A minibinder against bacterial S-adenosylmethionine decarboxylase proenzyme

The starting design is a 77-residue minibinder that lays a strand along one of the target's strands and rests a helix beside it.

Starting design: QSLDPERYTTKYFKDENGIPLARVILDSKGNVVELTILLSPDPPNFEPDVETDEEYKKLPKSVREYIRRKMRRFLGL

Target: MSHNALFRSGKGLGTPGTTREKEKTNAASLEARDDHFVVKNGVRCAGAHLIVDLYQAERLDDIAHIEETLRACVDAAGATLLHIHLHHFEPNGGVSGVAVLAESHISIHSWPEHGYAALDIFMCGDAVPDACVPVLRAAFAPKNIAVSELLRGQGAT

The predicted pose of the binder on its target:
């Protein structure tokens, strides 16, 4: 197992070199080394978790529009989409779904009959979930929005 | 009961019209660990003025700047 690390970190802590020093630690310790934890306003955390409530919103039964909107949120936040799945309960009914990201996720559940949507947006690393809020406002035209931010994973490291 | 009051402080702020605007939860070091913002009414480019709230003005400058930055980001400003 040889690899030349002079040009690139192919033998860096995470590649062929994982066998040498990381063998002195258990697998859980190895996973903690690349944890994507950040410091936000003096708080070391896994990332920002936005809980978003949209009130008196429109187009909450339009599954294609919802998918397009979630993809736009991912792009605006600078995140990477891995998988997206939306379930339409009935043709003019609510939608429940999730976008799985390299940075964690976005979820939505809509109640078109009440003009309400519940979203949660969890992103670690350098992604900026705040950028999703203007996208959601433009896409669904809510009369009111509540946005809560929680810094997750405090004390985990 | 999820937040121990010996470790966290909750504060509420209003806009210039006395309408509830924000709730913030601070840890024992004074860092913001939770922030809720109500965007109402929802006109484009409107930024509520929290600077009129007397309890907001008592916050450290870094905390006030954090809250204002979040409000602007959520408004797309």
């Amino acid at each position: 197992m040889s690899h030349n690390a002079l040009f690139r970190s192919g033998k860096g802590l995470g590649t062929p070199g994982t066998t040498r020093e990381k063998e002195k630690t258990n697998a859980a310790s190895l996973e903690a080394r690349d944890d994507h934890f950040v410091v936000k306003n003096g708080v070391r955390c896994a990332g920002a978790h936005l809980i978003v409530d949209l009130y008196q919103a429109e187009r909450l039964d339009d599954i294609a529009h919802i998918e397009e909107t979630l993809r736009a949120c991912v792009d605006a936040a600078g995140a990477t989409l891995l998988h997206i799945h939306l379930h339409h309960f009935e043709p003019n009914g609510g939608v429940s779904g999730v976008a799985v990201l390299a940075e964690s996720h976005i979820s939505i559940h809509s109640w078109p009959e009440h003009g309400y949507a519940a979203l949660d947006i969890f992103m670690c690393g350098d992604a900026v979930p705040d950028a999703c809020v203007p996208v959601l406002r433009a896409a669904f035209a809510p009369k009111n929005i509540a946005v809560s931010e929680l810094l997750r994973g405090q004390g985990a490291t | 009961q999820s937040l121990d009051p010996e470790r966290y402080t909750t504060k509420y702020f209003k806009d210039e019209n006395g309408i509830p605007l924000a709730r913030v939860i601070l840890d024992s070091k004074g860092n913001v660990v939770e922030l809720t913002i109500l965007l109402s009414p929802d006109p484009p480019n409107f930024e509520p003025d929290v600077e009129t709230d007397e309890e907001y003005k008592k916050l450290p400058k870094s905390v006030r700047e954090y809250i204002r930055r979040k409000m602007r980001r959520f408004l797309g400003l």

Binder Val33, Leu35, Ile37 and Leu39 form backbone hydrogen bonds with target Leu151, Glu149, Val147 and Ile145. From the binder's helix, Tyr66, Lys70 and Arg73 meet target Glu149 and Asp130, while Phe74 sits against target Leu50, Asp130, Val133 and Val147.

All structures and outcomes here come from computer prediction, not measurement. Each trial alters the reference, the best design so far. Residues belong to the binder unless marked as the target's.

Trial 1. Q: What do D27Q, E34D, K70R and L75I do? A: They bring a large predicted loss. No reliable pose emerges, so the new contacts are unknown. Lys70 forms salt bridges with target Asp130 and Glu149 in the reference; arginine keeps the charge but may fit less well, though any of the substitutions could be responsible.

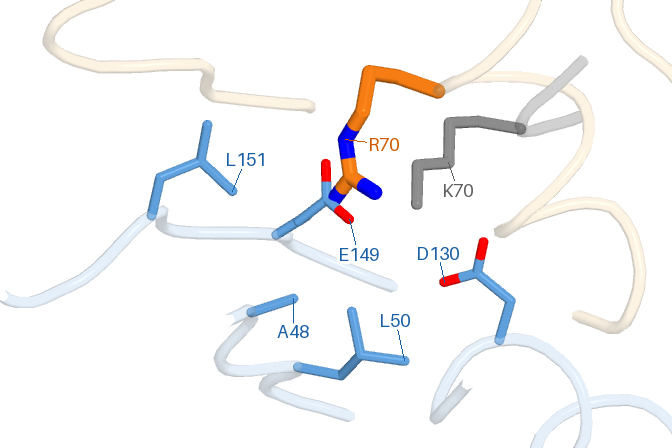
K70R, overlaid on the earlier pose near target Asp130 and Glu149, with the old side chain gray, the new one orange and target residues blue. The close-ups each come from a single predicted structure, whose polar contacts are dashed; the text goes by what most predictions agree on, which may be fewer bonds.

Trial 2. Q: How do L38Y, L39I and R69M fare? A: They come out ahead in the prediction and enter the reference. Tyr38 lies against target Ala146 as leucine did, and Ile39 keeps the backbone bond to target Ile145. Met69 newly grazes target Asp130, while Leu75 loses its bond to target Arg137. Tyrosine and isoleucine both favor strands, which may steady the pairing.

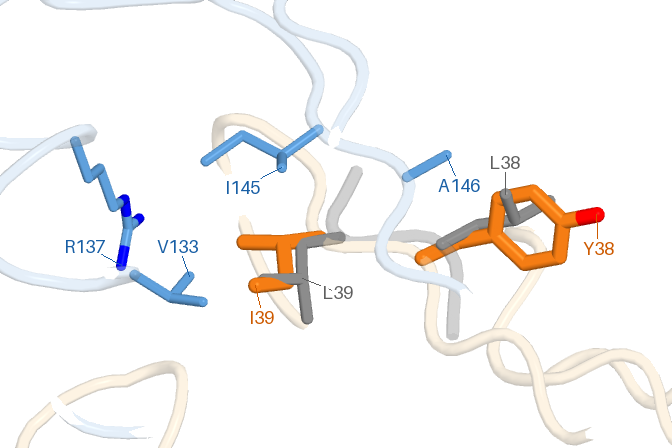
L39I and L38Y beside target Ile145 and Ala146.

Trial 3. Q: What follows from E34R, T36A, Y38M and F74W? A: The variant is less likely to bind, by the model. Arg34 reaches target Leu150 and Met38 still touches target Ala146, but Ala36 cannot keep threonine's hydrogen bond to target Ser148. Trp74 bonds to target Asp130 and leaves target Leu50 for Glu149, perhaps too bulky for the site.

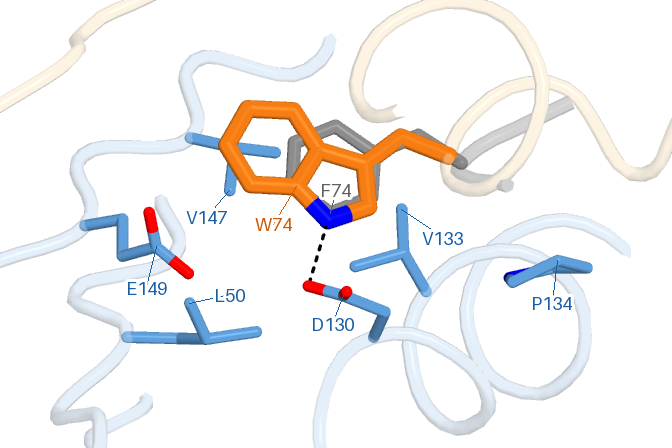
F74W among target Leu50, Asp130, Val133, Val147 and Glu149.

Trial 4. Q: And I39D, Y66H and R73I? A: These are expected to reduce affinity. Asp39 adds contacts with target Asn144 and Ile145, but places a charge by a nonpolar side chain. His66 lacks tyrosine's hydrogen bond to target Glu149, and Ile73 gives up the salt bridge to target Asp130. Weaker pairing with these acids is a plausible cost.

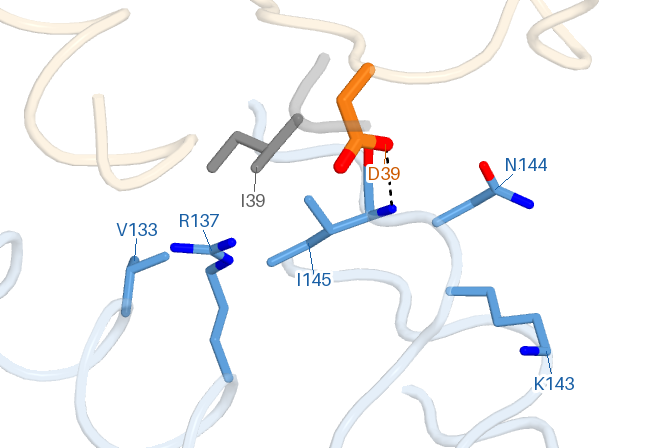
I39D near target Asn144 and Ile145.

Trial 5. Q: Where do E34I, Y38E and F74L leave the design? A: Far behind in the prediction. Ile34 settles against target Leu150, but Glu38 loses tyrosine's contact with target Ala146, and Leu74 no longer reaches target Leu50. Removing both aromatic rings probably thins the nonpolar packing.

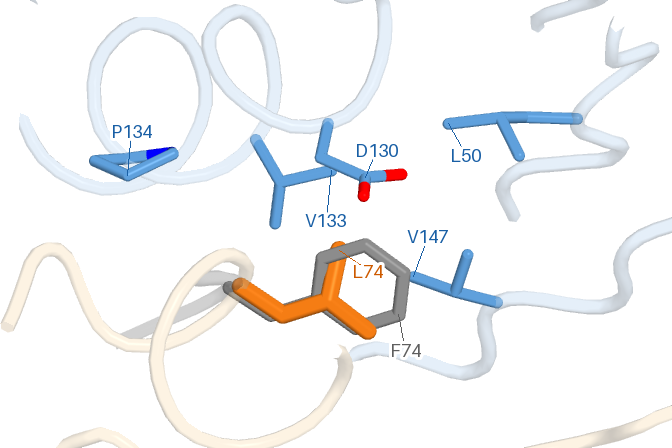
F74L with target Leu50, Val133 and Val147.

Trial 6. Q: What comes of R23Y, T36F, P41I and S62D? A: A predicted loss, with a shifted pose. Phe36 spreads onto target Ala146 but loses the bond to target Ser148. Ile41 adds a backbone bond to target Lys143, while Tyr23 and Asp62 lose light touches on target Ser148 and Asn41. Added contacts need not mean a better fit.

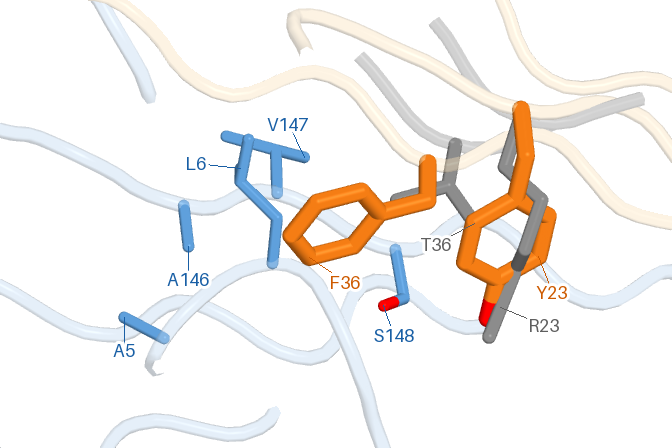
T36F and R23Y near target Ala146 and Ser148, with the old binder overlaid on the new pose.

Trial 7. Q: How about S40P, P41E and F74Y? A: They are expected to enhance affinity, and the reference takes them on. Pro40 only brushes the target. Glu41 has the backbone NH that proline lacks and bonds to the backbone of target Lys143, whose charge may also suit it. Tyr74 keeps phenylalanine's contacts except target Leu50.

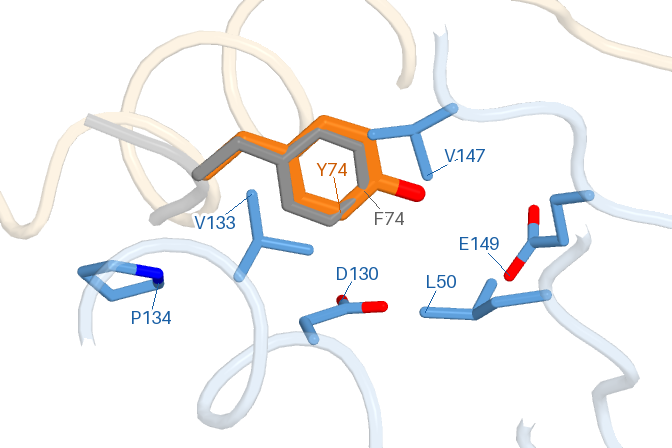
F74Y near target Asp130, Val133 and Val147, with the old binder overlaid on the new pose.

Trial 8. Q: What is the effect of S62H, R73H and G76F? A: The design falls behind in the prediction. His73 still touches target Asp130 but, shorter than arginine and mostly neutral, forms no salt bridge, a possible cause. His62 and Phe76 lose faint contacts with target Asn41 and Pro134.

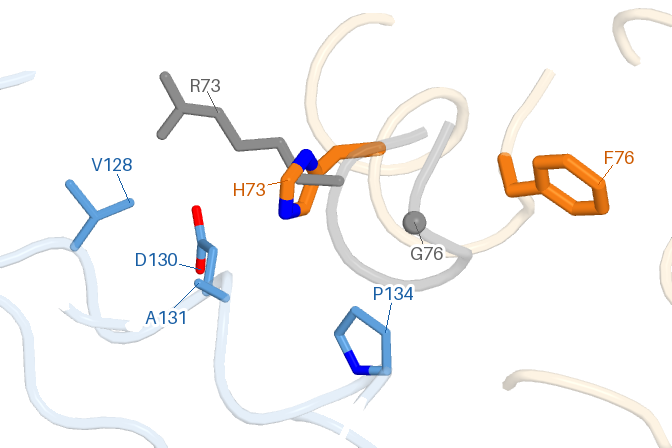
R73H and G76F near target Asp130 and Pro134.

Trial 9. Q: What happens with T36L, N45H and P48L? A: Predicted binding is about level, and the reference stays. Leu36 trades the hydrogen bond to target Ser148 for extra packing on target Ala146, so that bond seems replaceable. Positions 45 and 48 make no lasting target contact.

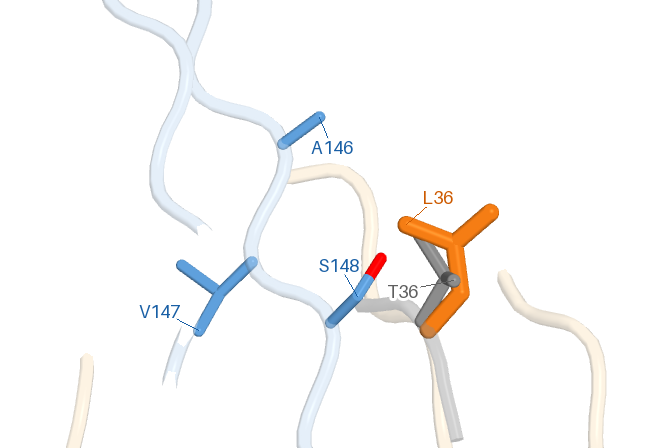
T36L beside target Ala146 and Ser148.

Trial 10. Q: How do N31R, P48S, Y56F and L77Q compare? A: They give a predicted gain and are carried forward. Asn31 has no stable contact in the reference, whereas the longer Arg31 bonds to the backbone of target Gly42 and rests on target Val43. That may help, though the other substitutions, none touching the target, could act through the fold.

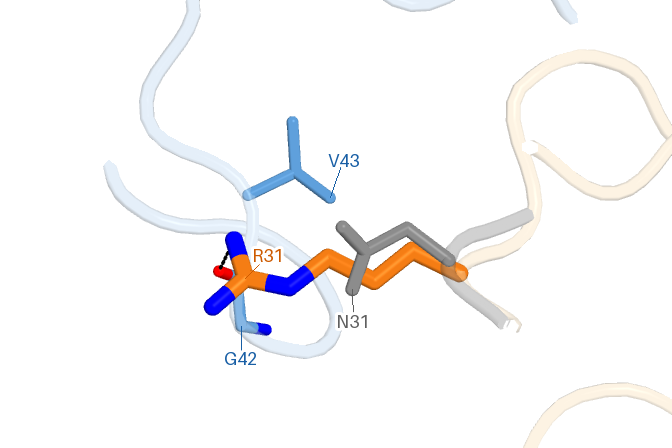
N31R by target Gly42 and Val43, with the old binder overlaid on the new pose.

Trial 11. Q: What about I25E, I37K, I39Y and Y74V? A: Binding becomes far less likely, by the model, which finds no dependable pose. Ile37 and Ile39 pair with target Val147 and Ile145 in the reference, and Tyr74 covers target Val133 and Val147. New charges at 25 and 37, bulk at 39 or the missing ring could each upset the fold or interface.

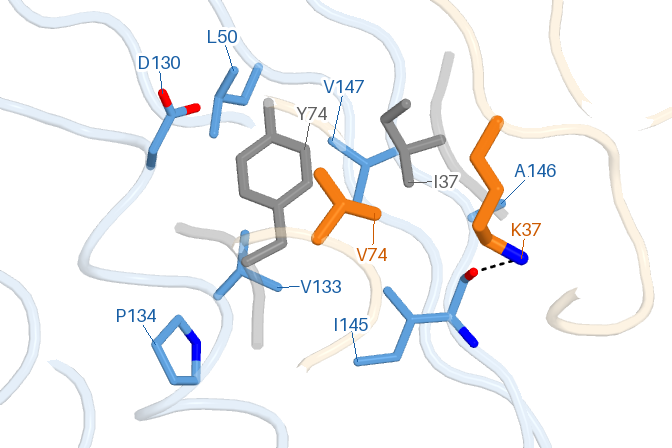
Y74V and I37K near target Val133, Ile145 and Val147.

Trial 12. Q: What do S28K, D53S and Y74F yield? A: A predicted loss. Phe74 keeps tyrosine's contacts and regains target Leu50, positions 28 and 53 stay clear of the target, and Ile39 loses its packing on target Ile145. These contacts offer no clear explanation.

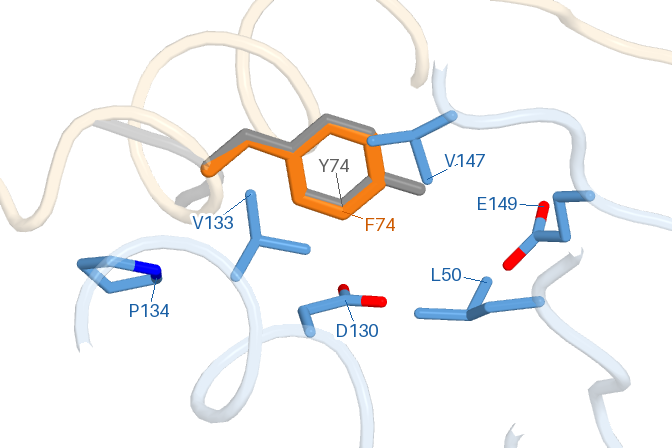
Y74F among target Leu50, Asp130, Val133 and Val147.

Trial 13. Q: How does the design respond to K14Y, E51L, T52K and E55D? A: Expected affinity is essentially unchanged, and the reference stands. None of these positions holds a target contact before or after. Elsewhere, Glu41 gains a bond to target Arg137 and Ile39 loses packing on target Ile145.

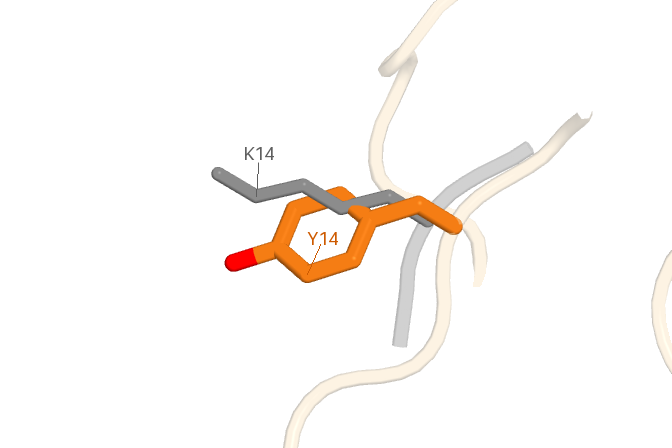
K14Y, with no target residue near enough to draw.

Trial 14. Q: What results from Q1H, E41I and Y66R? A: They are expected to reduce affinity sharply. His1 loses a faint touch on target Gly155. Ile41 keeps the backbone bond to target Lys143 but drops the complementary charge. Arg66 replaces tyrosine's hydrogen bond to target Glu149 with a salt bridge, yet may crowd positive charge near Lys70. The contacts alone hardly explain so large a drop.

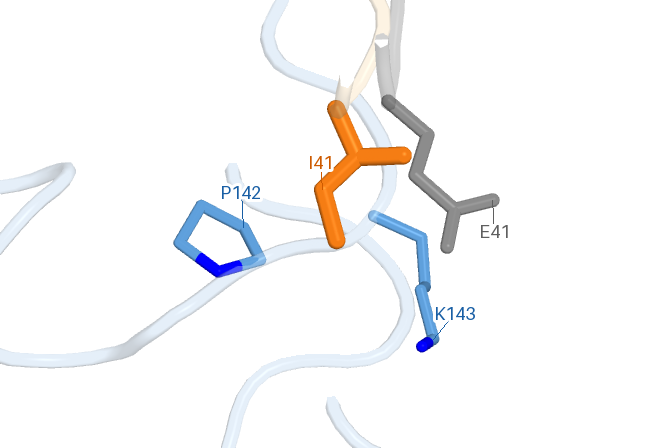
E41I beside target Pro142 and Lys143.

Trial 15. Q: What do S2T, K29Q, P44S and Y74F bring? A: The variant comes out ahead in the prediction and becomes the reference. Phe74 keeps tyrosine's contacts, and the other changed positions remain off the target. Pro43 now meets target Arg137, perhaps because Ser44 loosens the loop. Y74F also appears in trial 12, so the outcome seems to depend on its companions.

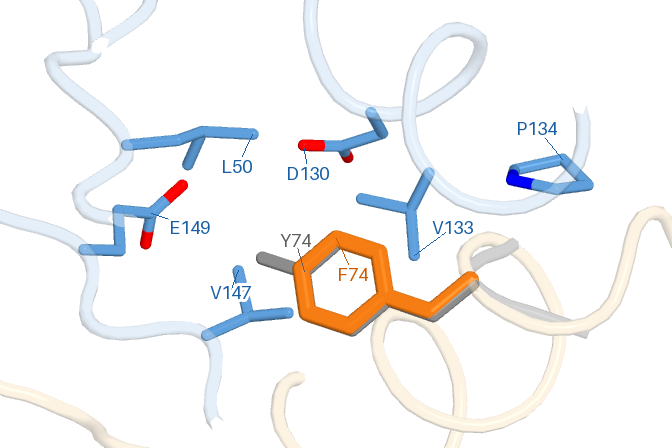
Y74F near target Asp130, Val133 and Val147.

Trial 16. Q: How do E34T, T36A, Y38F and I39V turn out? A: They make binding less likely, by the model. Thr34, Phe38 and Val39 keep their contacts with target Leu150, Ala146 and Ile145. Ala36 loses the bond to target Ser148 without leucine's compensating bulk, and Pro43 leaves target Arg137; either may contribute.

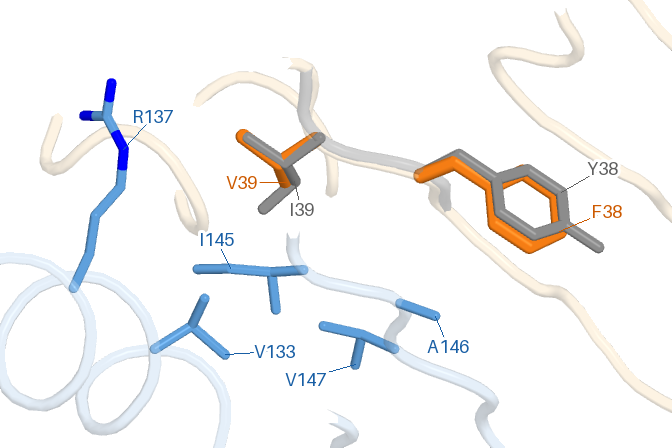
I39V and Y38F beside target Ile145 and Ala146.

The best design is the reference from trial 15, far ahead of the start in the prediction and with a confidently modelled interface. It combines the substitutions of trials 2, 7, 10 and 15, with position 74 back to phenylalanine.

Final design: QTLDPERYTTKYFKDENGIPLARVILDSQGRVVELTIYIPEDPSNFESDVETDEEFKKLPKSVREYIRMKMRRFLGQ

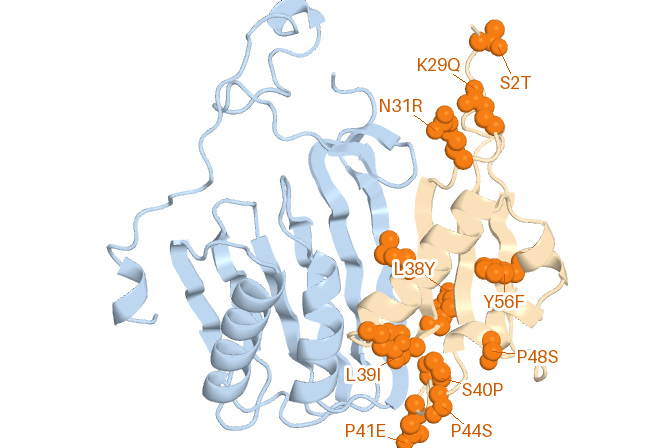
The final complex, with the target pale blue, the binder pale orange and side chains that differ from the start as orange spheres.

What does this target want? No substitution is tested alone, so the patterns are inferences. The predictions favor a strand whose backbone at 35, 37, 39 and 41 pairs with target Glu149, Val147, Ile145 and Lys143. Along it they favor glutamate at 34 and 41, threonine or leucine at 36, tyrosine at 38 and isoleucine at 37 and 39. On the helix they favor Tyr66, Lys70 and Arg73 facing target Glu149 and Asp130, with phenylalanine or tyrosine at 74 over target Val133 and Val147. They argue against charges at 37 to 39, alanine or phenylalanine at 36, isoleucine at 41, replacing the helix residues that face those acids, and tryptophan or a smaller aliphatic side chain at 74.